# A minibinder for an acyl carrier protein, swap by swap

The surface this binder covers is a mostly helical patch on an acyl carrier protein from Actinomycetes. Valine, isoleucine, leucine and methionine side chains make much of it oily, while acidic residues, a serine and an arginine add polar spots. The minibinder, 67 residues long, lays its fourth helix across the patch, with support from tyrosines on its second.

Target sequence: MSDDVKSEVVRMLIDVVGEDFLLDVEIGPGTTFGDDLGLESIEFVALVDRLRARYGDRVDFPAFIAGLDLDQLMNLTVGDVVDHIAAQEQAHA

Starting binder: SFFFYDQIPANRRAAEQGVADYRDYVRRNGGGEEDAENLPPDMLLVIAMAATVFYAMEYRRRHRRRQ

Backbone model:
């Protein structure tokens, strides 16, 4: 998991849910948005919108999410998101 | 994905509610009425999928208690 991309994703997550939400949560590559973080649908959507705004020139993040099946979305992890973004940024090099 | 095929009408209702909820979120967080009414097309698909998956999970967690 890329530390730079992870830091940005965590920052955006804090913007969506608030800093106090994460005081009791340790975020790793296997941390799921649904079961582990317990995000509501609106919070996940807000996160995706922020990722689209931040990385949209380099990463078509909505297309990444839209390409998942519903089981994959249900089990989506922070690591999955970070790794996808990092791989697409590497392609710019 | 097998589970959601049998619940297509419920999935559509969840998606419609998700879009409405996101519009309210934008309004509450300083977005203009135009921003709330003109969601990006690529975001509409994400909203529908998230509403289908996370809304059902949230609903079961919040309302379904067997004591």
């Amino acid at each position: 998991m890329s530390d730079d991309v992870k830091s940005e994703v965590v920052r955006m997550l804090i913007d969506v849910v608030g800093e106090d939400f994460l005081l009791d949560v340790e975020i790793g590559p296997g941390t799921t948005f649904g079961d582990d973080l317990g995000l509501e649908s609106i919070e996940f959507v807000a996160l995706v919108d922020r990722l689209r705004a931040r990385y949209g020139d380099r990463v078509d993040f909505p297309a990444f999410i839209a390409g998942l099946d519903l089981d994959q979305l249900m089990n989506l992890t922070v690591g999955d998101v970070v790794d996808h973004i990092a791989a697409q940024e590497q392609a710019h090099a | 994905s097998f589970f959601f095929y049998d619940q297509i009408p419920a999935n559509r209702r969840a998606a419609e509610q998700g879009v409405a909820d996101y519009r309210d979120y934008v309004r509450r967080n300083g977005g203009g009425e135009e921003d709330a009414e003109n969601l990006p097309p690529d975001m509409l698909l994400v909203i529908a999928m998230a509403a289908t998956v996370f809304y059902a999970m949230e609903y079961r967690r919040r309302h379904r208690r067997r004591q």

Every structure and outcome here is a prediction, with no binding experiment behind it. A script chooses the swaps, and each variant is built on the running best and compared with it. Swaps carry forward only when the variant ranks better.

## M49G

Binder Met49, on the fourth helix, lies against target Ile65, Ala66, Leu70 and Leu73. Swapping it for glycine leaves the ranking about the same. Gly49 only grazes target Leu73, while binder Tyr22 gains contact with target Ala46. The contacts do not explain why losing so much packing costs so little. Methionine stays.

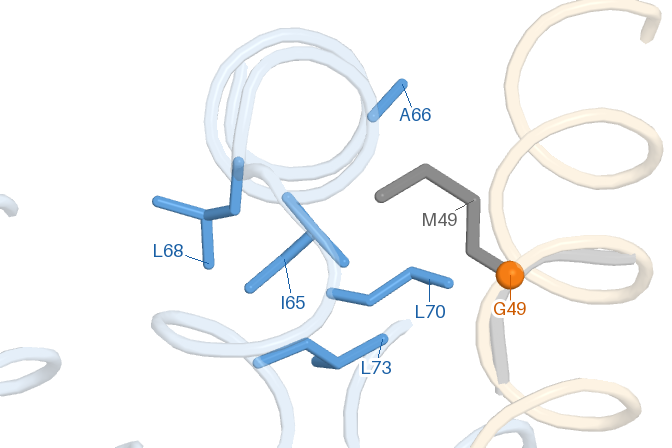
M49G near target Ile65, Ala66, Leu70 and Leu73, with the old side chain in gray, the new residue in orange and the target in blue. Only one of the repeated predictions is pictured each time, with dashes for its possible hydrogen bonds; the description keeps to bonds found in a majority of the models.

## F4N + R62I

Binder Phe4, on the first helix, brushes target Leu70 and Met74, while binder Arg62, late in the fourth, has no lasting partner. With asparagine and isoleucine in their places, the variant ranks about level with the running best. Asn4 still skims target Leu70 and Ile62 finds no steady contact, so both positions seem peripheral.

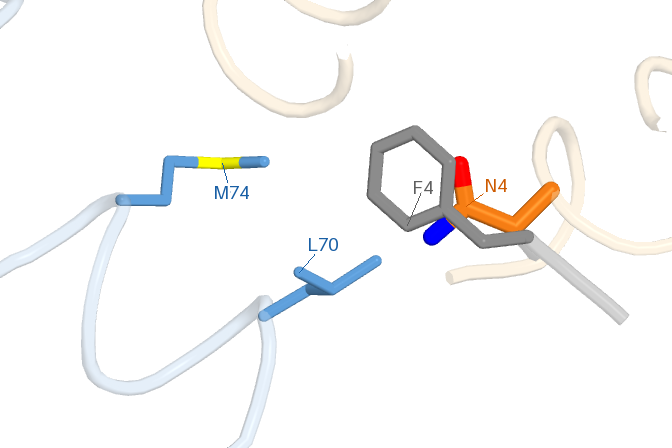
F4N beside target Leu70 and Met74.

## E58D

This swap shortens binder Glu58, which makes no consistent contact with the target, by one carbon. The calculation has no real preference. Asp58 also stays clear, and keeping the same charge outside the packed interface probably changes little.

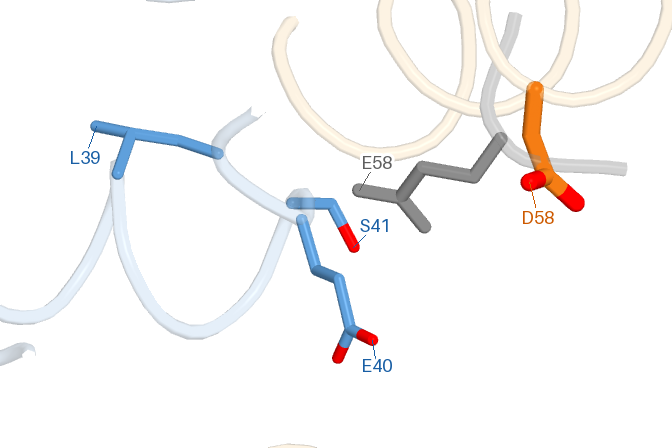
E58D with target Leu39, Glu40 and Ser41.

## R62N

Binder Arg62, with no regular partner on the target, becomes a neutral asparagine. The ranking holds steady. Asn62 is just as unengaged, suggesting that a positive charge this far out adds little, even against an acidic protein.

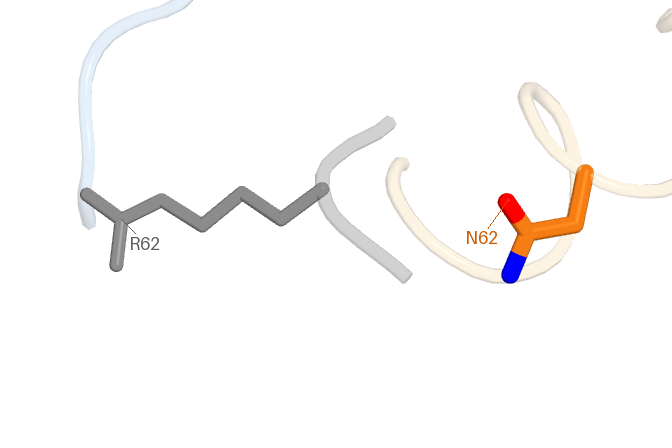
R62N, with the old binder overlaid on the new pose and no target residue near enough to draw.

## R61N

Next door, binder Arg61 also lacks a stable contact and also becomes asparagine. The result is effectively a tie. Asn61 lightly touches target Asp35, apparently too little to matter.

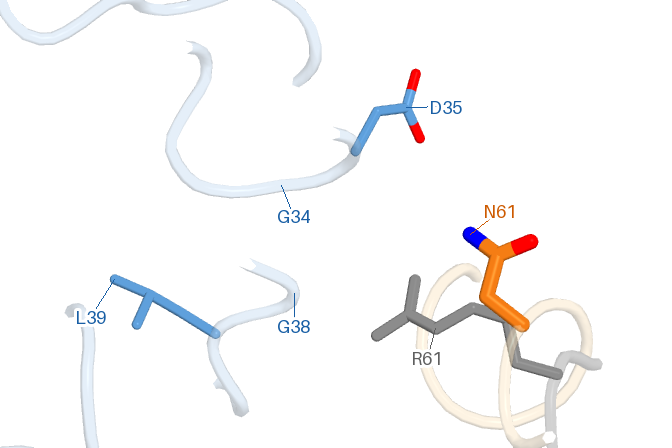
R61N near target Gly34, Asp35, Gly38 and Leu39.

## F54Y

Binder Phe54 rests against target Glu40, Ser41 and Phe44, and tyrosine adds a hydroxyl to its ring. This variant is neither favored nor disfavored. Tyr54 keeps only target Ser41, and binder Met49 loses target Leu70. The original ring's wider contacts may therefore be worth little.

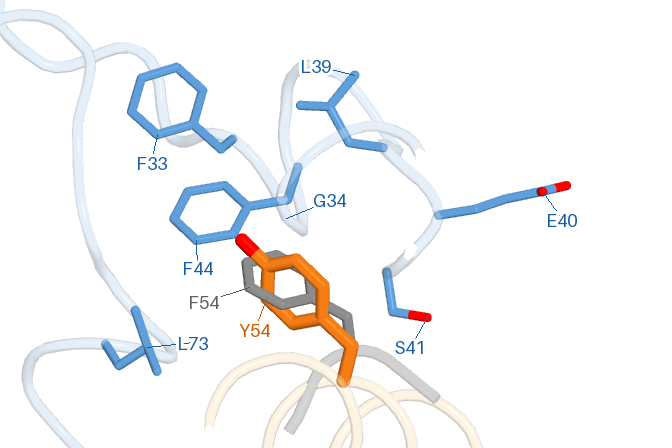
F54Y among target residues including Glu40, Ser41 and Phe44.

## D42W

Binder Asp42 sits against target Pro62, close to the like charge of target Asp60. With tryptophan there, the design ranks worse. The model can no longer place the binder with confidence, so there are no new contacts to read. Any relief from charge repulsion is plausibly outweighed by the difficulty of fitting a large ring.

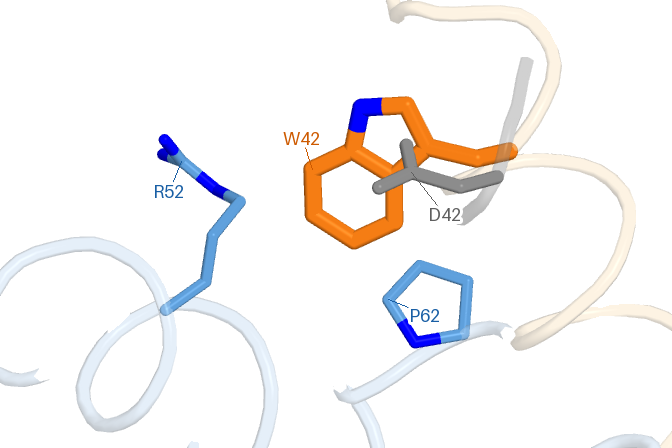
D42W beside target Arg52 and Pro62.

## I47Y + M57I

Binder Ile47, which meets target Val45, becomes tyrosine, and binder Met57, which reaches target Gly34 and Met74, becomes isoleucine. The pair is disfavored by the calculation, and no reliable arrangement of the complex emerges. Tyrosine may be too bulky, or branched isoleucine may lack methionine's reach; this variant cannot separate the two.

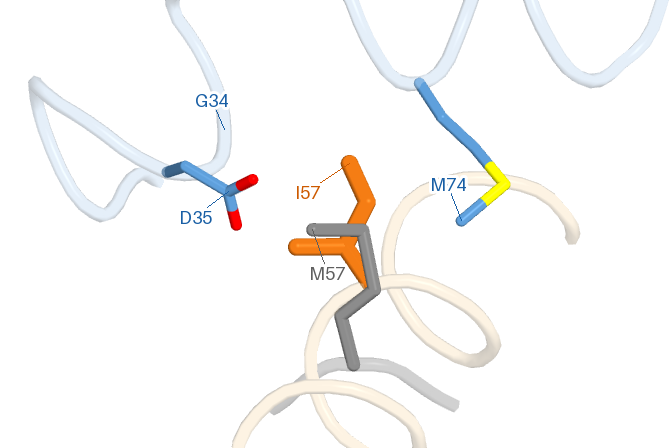
M57I with target Gly34, Asp35 and Met74.

## I47A

Here binder Ile47 changes alone, trading the branched side chain that lies on target Val45 for a methyl group. The variant ranks better and becomes the running best.

Ala47 still contacts target Val45, although binder Tyr22 loses target Ile42 and binder Met49 loses target Ile65. If a methyl can span the gap, the helices must be close here, and isoleucine probably crowds them.

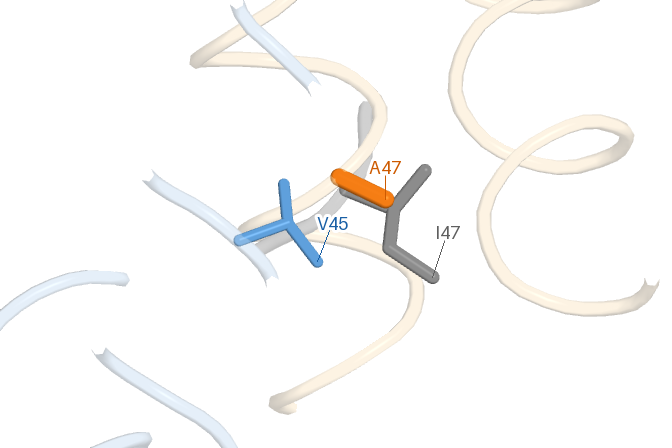
I47A facing target Val45.

## A47L

Leucine now replaces binder Ala47 opposite target Val45. It ranks far worse, leaving the binder's placement uncertain. Leucine is as oily as isoleucine, so size and shape are the likely trouble: its fork lies farther from the backbone, where there may be no room. Alanine stays.

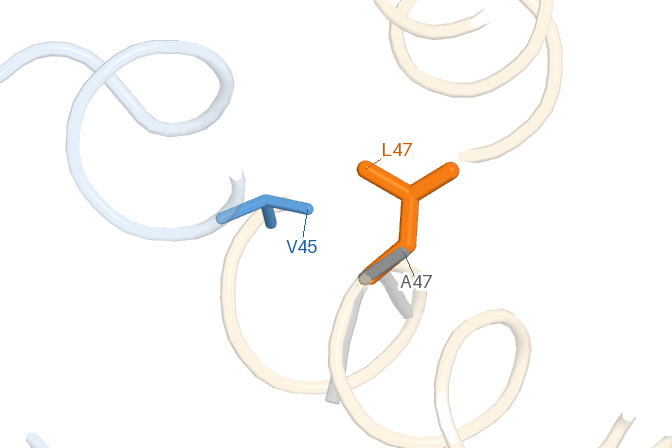
A47L facing target Val45.

## T52V

Binder Thr52 makes glancing contact with target Leu70, and valine exchanges its hydroxyl for a methyl. The ranking hardly moves. Val52 touches the same leucine just as lightly, so the extra hydrophobic surface probably goes largely unburied.

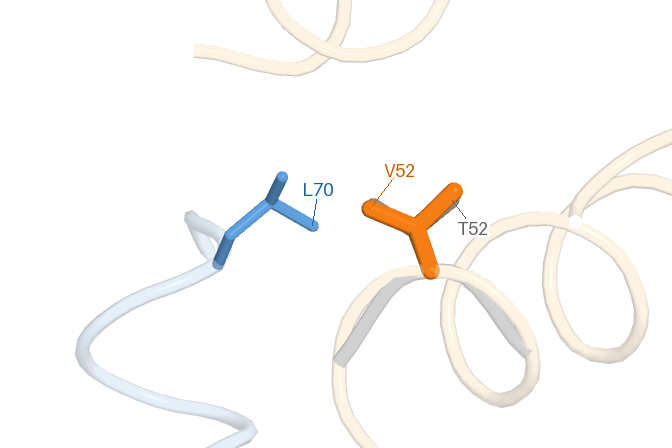
T52V beside target Leu70.

## A56I

Binder Ala56, on the fourth helix, has no steady contact with the target. Isoleucine in its place is favored by the calculation and joins I47A in the running best.

Ile56 just reaches target Leu70 and Met74. It may extend the oily cover over these side chains, though such light contact is only a partial explanation.

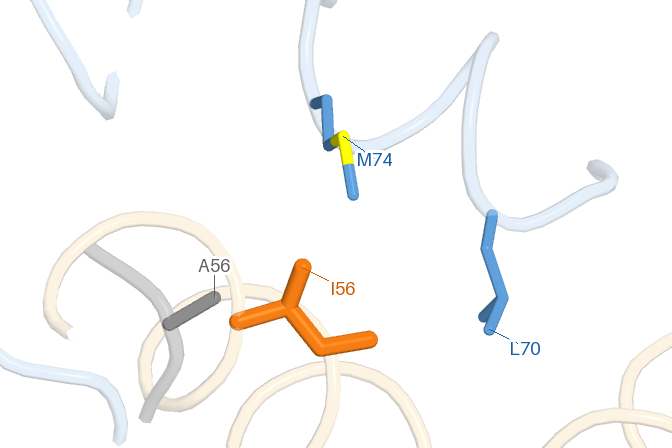
A56I near target Leu70 and Met74.

## R13A + V53A

Alanine replaces both binder Arg13, which sits on the second helix without a target partner, and binder Val53, which nestles among target Leu70, Leu73 and Met74. The variant comes out about even, and neither swap is kept.

Ala53 retains only target Leu73. Binder Phe54 gains target Gly34, while binder Arg60 loses target Met74. Valine's full bulk appears dispensable, at least in this pairing.

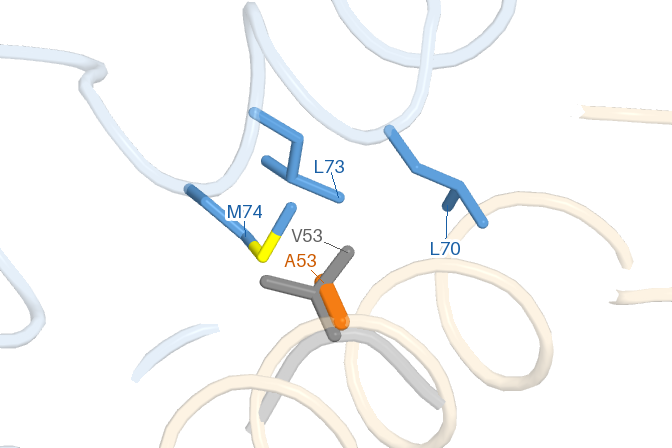
V53A with target Leu70, Leu73 and Met74.

## F2D + A47K

In the running best, binder Phe2 leans on target Leu70 and binder Ala47 on target Val45. Making them aspartate and lysine is strongly disfavored, and the model settles on no trustworthy complex. Each swap puts a charge against an oily partner, and lysine also brings length to a seemingly tight spot. Either or both could be responsible.

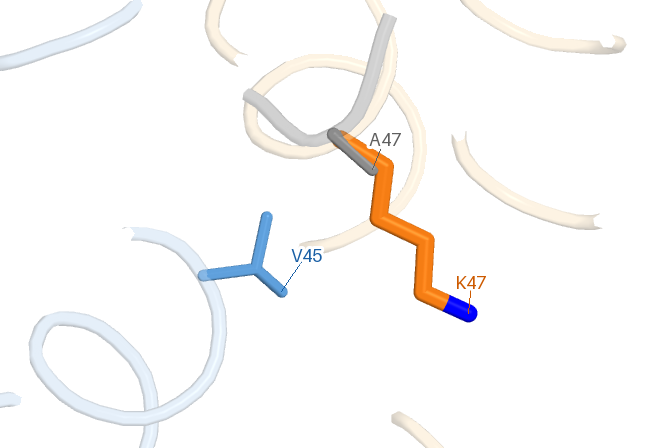
A47K facing target Val45.

## V46Y

Binder Val46 fits among target Val48, Pro62, Ile65 and Ala66. A tyrosine here ranks worse.

Tyr46 keeps all of these but Ala66, and its neighbors rearrange: binder Asp42 forms a salt bridge with target Arg52 and leaves target Ala63, while binder Met43 loses target Pro62. The ring likely shifts this end of the helix, at a cost the salt bridge does not repay.

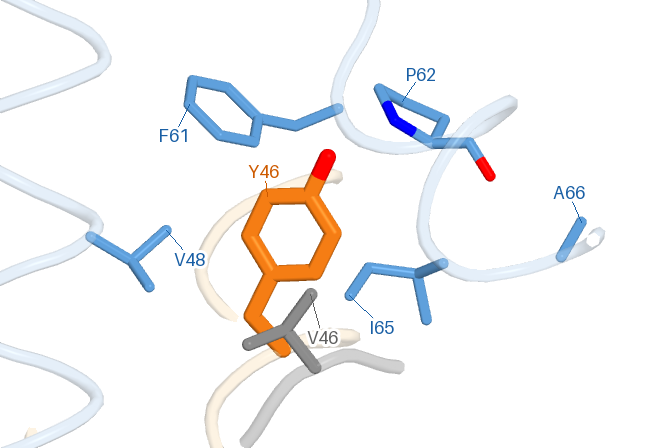
V46Y among target Val48, Phe61, Pro62, Ile65 and Ala66.

## T52V alongside Ile56

Binder Thr52, still skimming target Leu70, again becomes valine, this time with Ile56 a helical turn away. Once more the ranking is essentially unchanged. Val52 makes the same faint contact, so the larger neighbor seems to give it no advantage. Threonine remains.

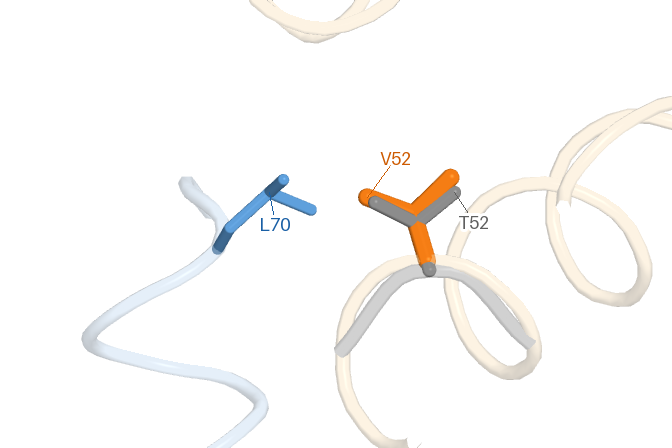
T52V next to target Leu70.

## M43H

Binder Met43 stretches across target Val48, Asp49, Arg52 and Pro62. Swapping in histidine makes the design rank far worse.

His43 holds only target Pro62. Binder Ala47 also parts from target Val45, and binder Asp42 from target Ala63. A stiff, polar ring probably cannot follow the surface as flexible methionine does, and the nearby packing loosens with it.

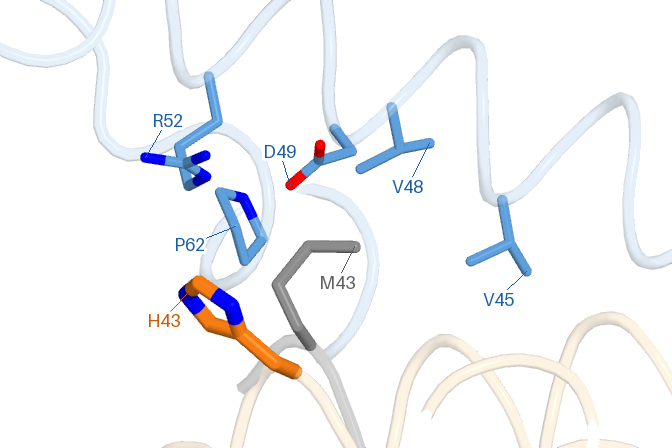
M43H with target Val45, Val48, Asp49, Arg52 and Pro62.

## F54Q

Binder Phe54, now lying against target Leu39, Glu40 and Ser41, becomes glutamine. The calculation favors the swap, and it carries forward.

Gln54 stays against target Glu40 and Ser41, hydrogen bonding to both the backbone and the side chain of the serine. Binder Ala50 also gains that serine, and binder Met49 gains target Leu68. Where a target loop enters a helix, backbone groups often lack partners, and a flexible amide likely serves them better than phenylalanine or tyrosine can.

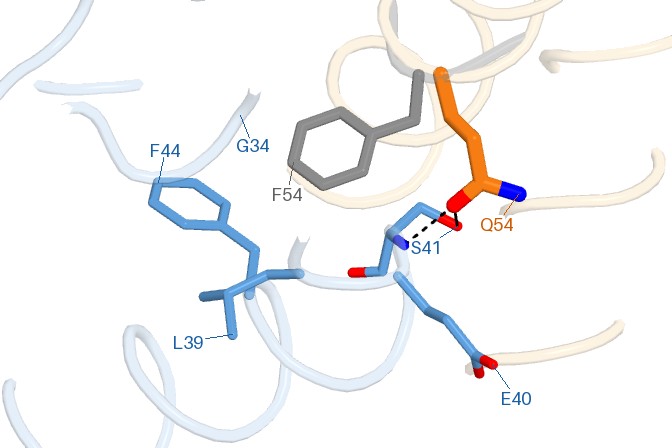
F54Q near target Leu39, Glu40, Ser41 and Phe44.

## D6L + V53A

Binder Asp6, on the first helix with no lasting target contact, becomes leucine. Binder Val53, against target Leu70, Leu73 and Met74, becomes alanine. Together they rank better, and both are kept.

Leu6 makes no steady contact either, and Ala53 keeps only target Leu70, against which binder Phe2 now settles. Binder Gln54 loses its hydrogen bond to the side chain of target Ser41 but keeps the backbone one. These contacts do not clearly explain the gain. V53A is neutral with R13A on an earlier background and is never tried alone, so neither swap can take the credit.

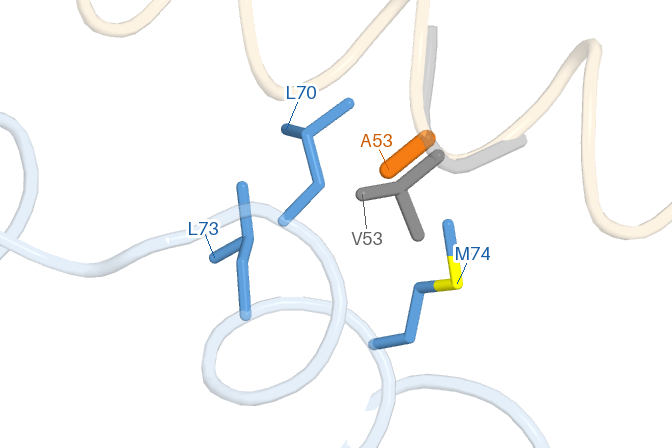
V53A beside target Leu70, Leu73 and Met74.

## D6L + I47A + V53A + F54Q + A56I

That variant is the best overall. With these five swaps it ranks far better than the start, and its interface is predicted with confidence.

Final binder: SFFFYLQIPANRRAAEQGVADYRDYVRRNGGGEEDAENLPPDMLLVAAMAATAQYIMEYRRRHRRRQ

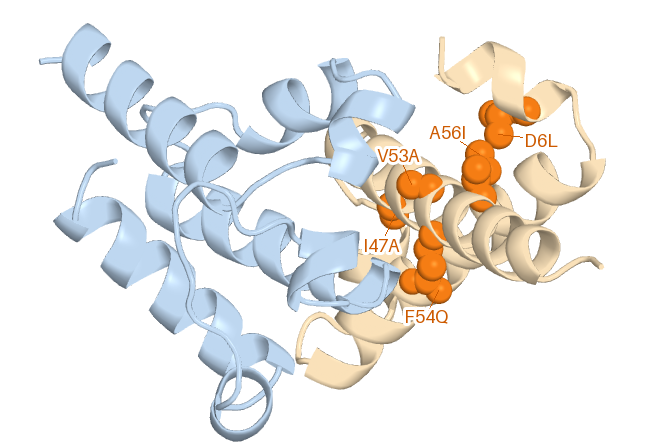
The final complex, with the target in pale blue, the binder in pale orange and side chains that differ from the start as orange spheres.

## What this target wants from a binder

The predictions favor a closely fitted hydrophobic helix. On the binder, position 43 suits a long, flexible methionine reaching over target Val48 and Arg52, position 46 a compact valine by target Pro62 and Ile65, and position 47 a small alanine opposite target Val45. Farther along, they favor glutamine at 54, hydrogen bonded to the backbone of target Ser41, and isoleucine at 56, beside target Met74. Binder Leu6 and Ala53 are supported only as a pair.

Binder Tyr22 hydrogen bonds to target Asp49, and binder Tyr25 covers target Ile42 and Ala46, though no variant tests either. The swaps tried at binder positions 4, 49, 52, 58, 61 and 62 make little difference, even though Met49 looks well packed.

The calculation disfavors large rings at binder positions 42 and 46, histidine at 43 and bulk at 47. Placing charges against target Val45 and Leu70 is also disfavored, at least when both are introduced together.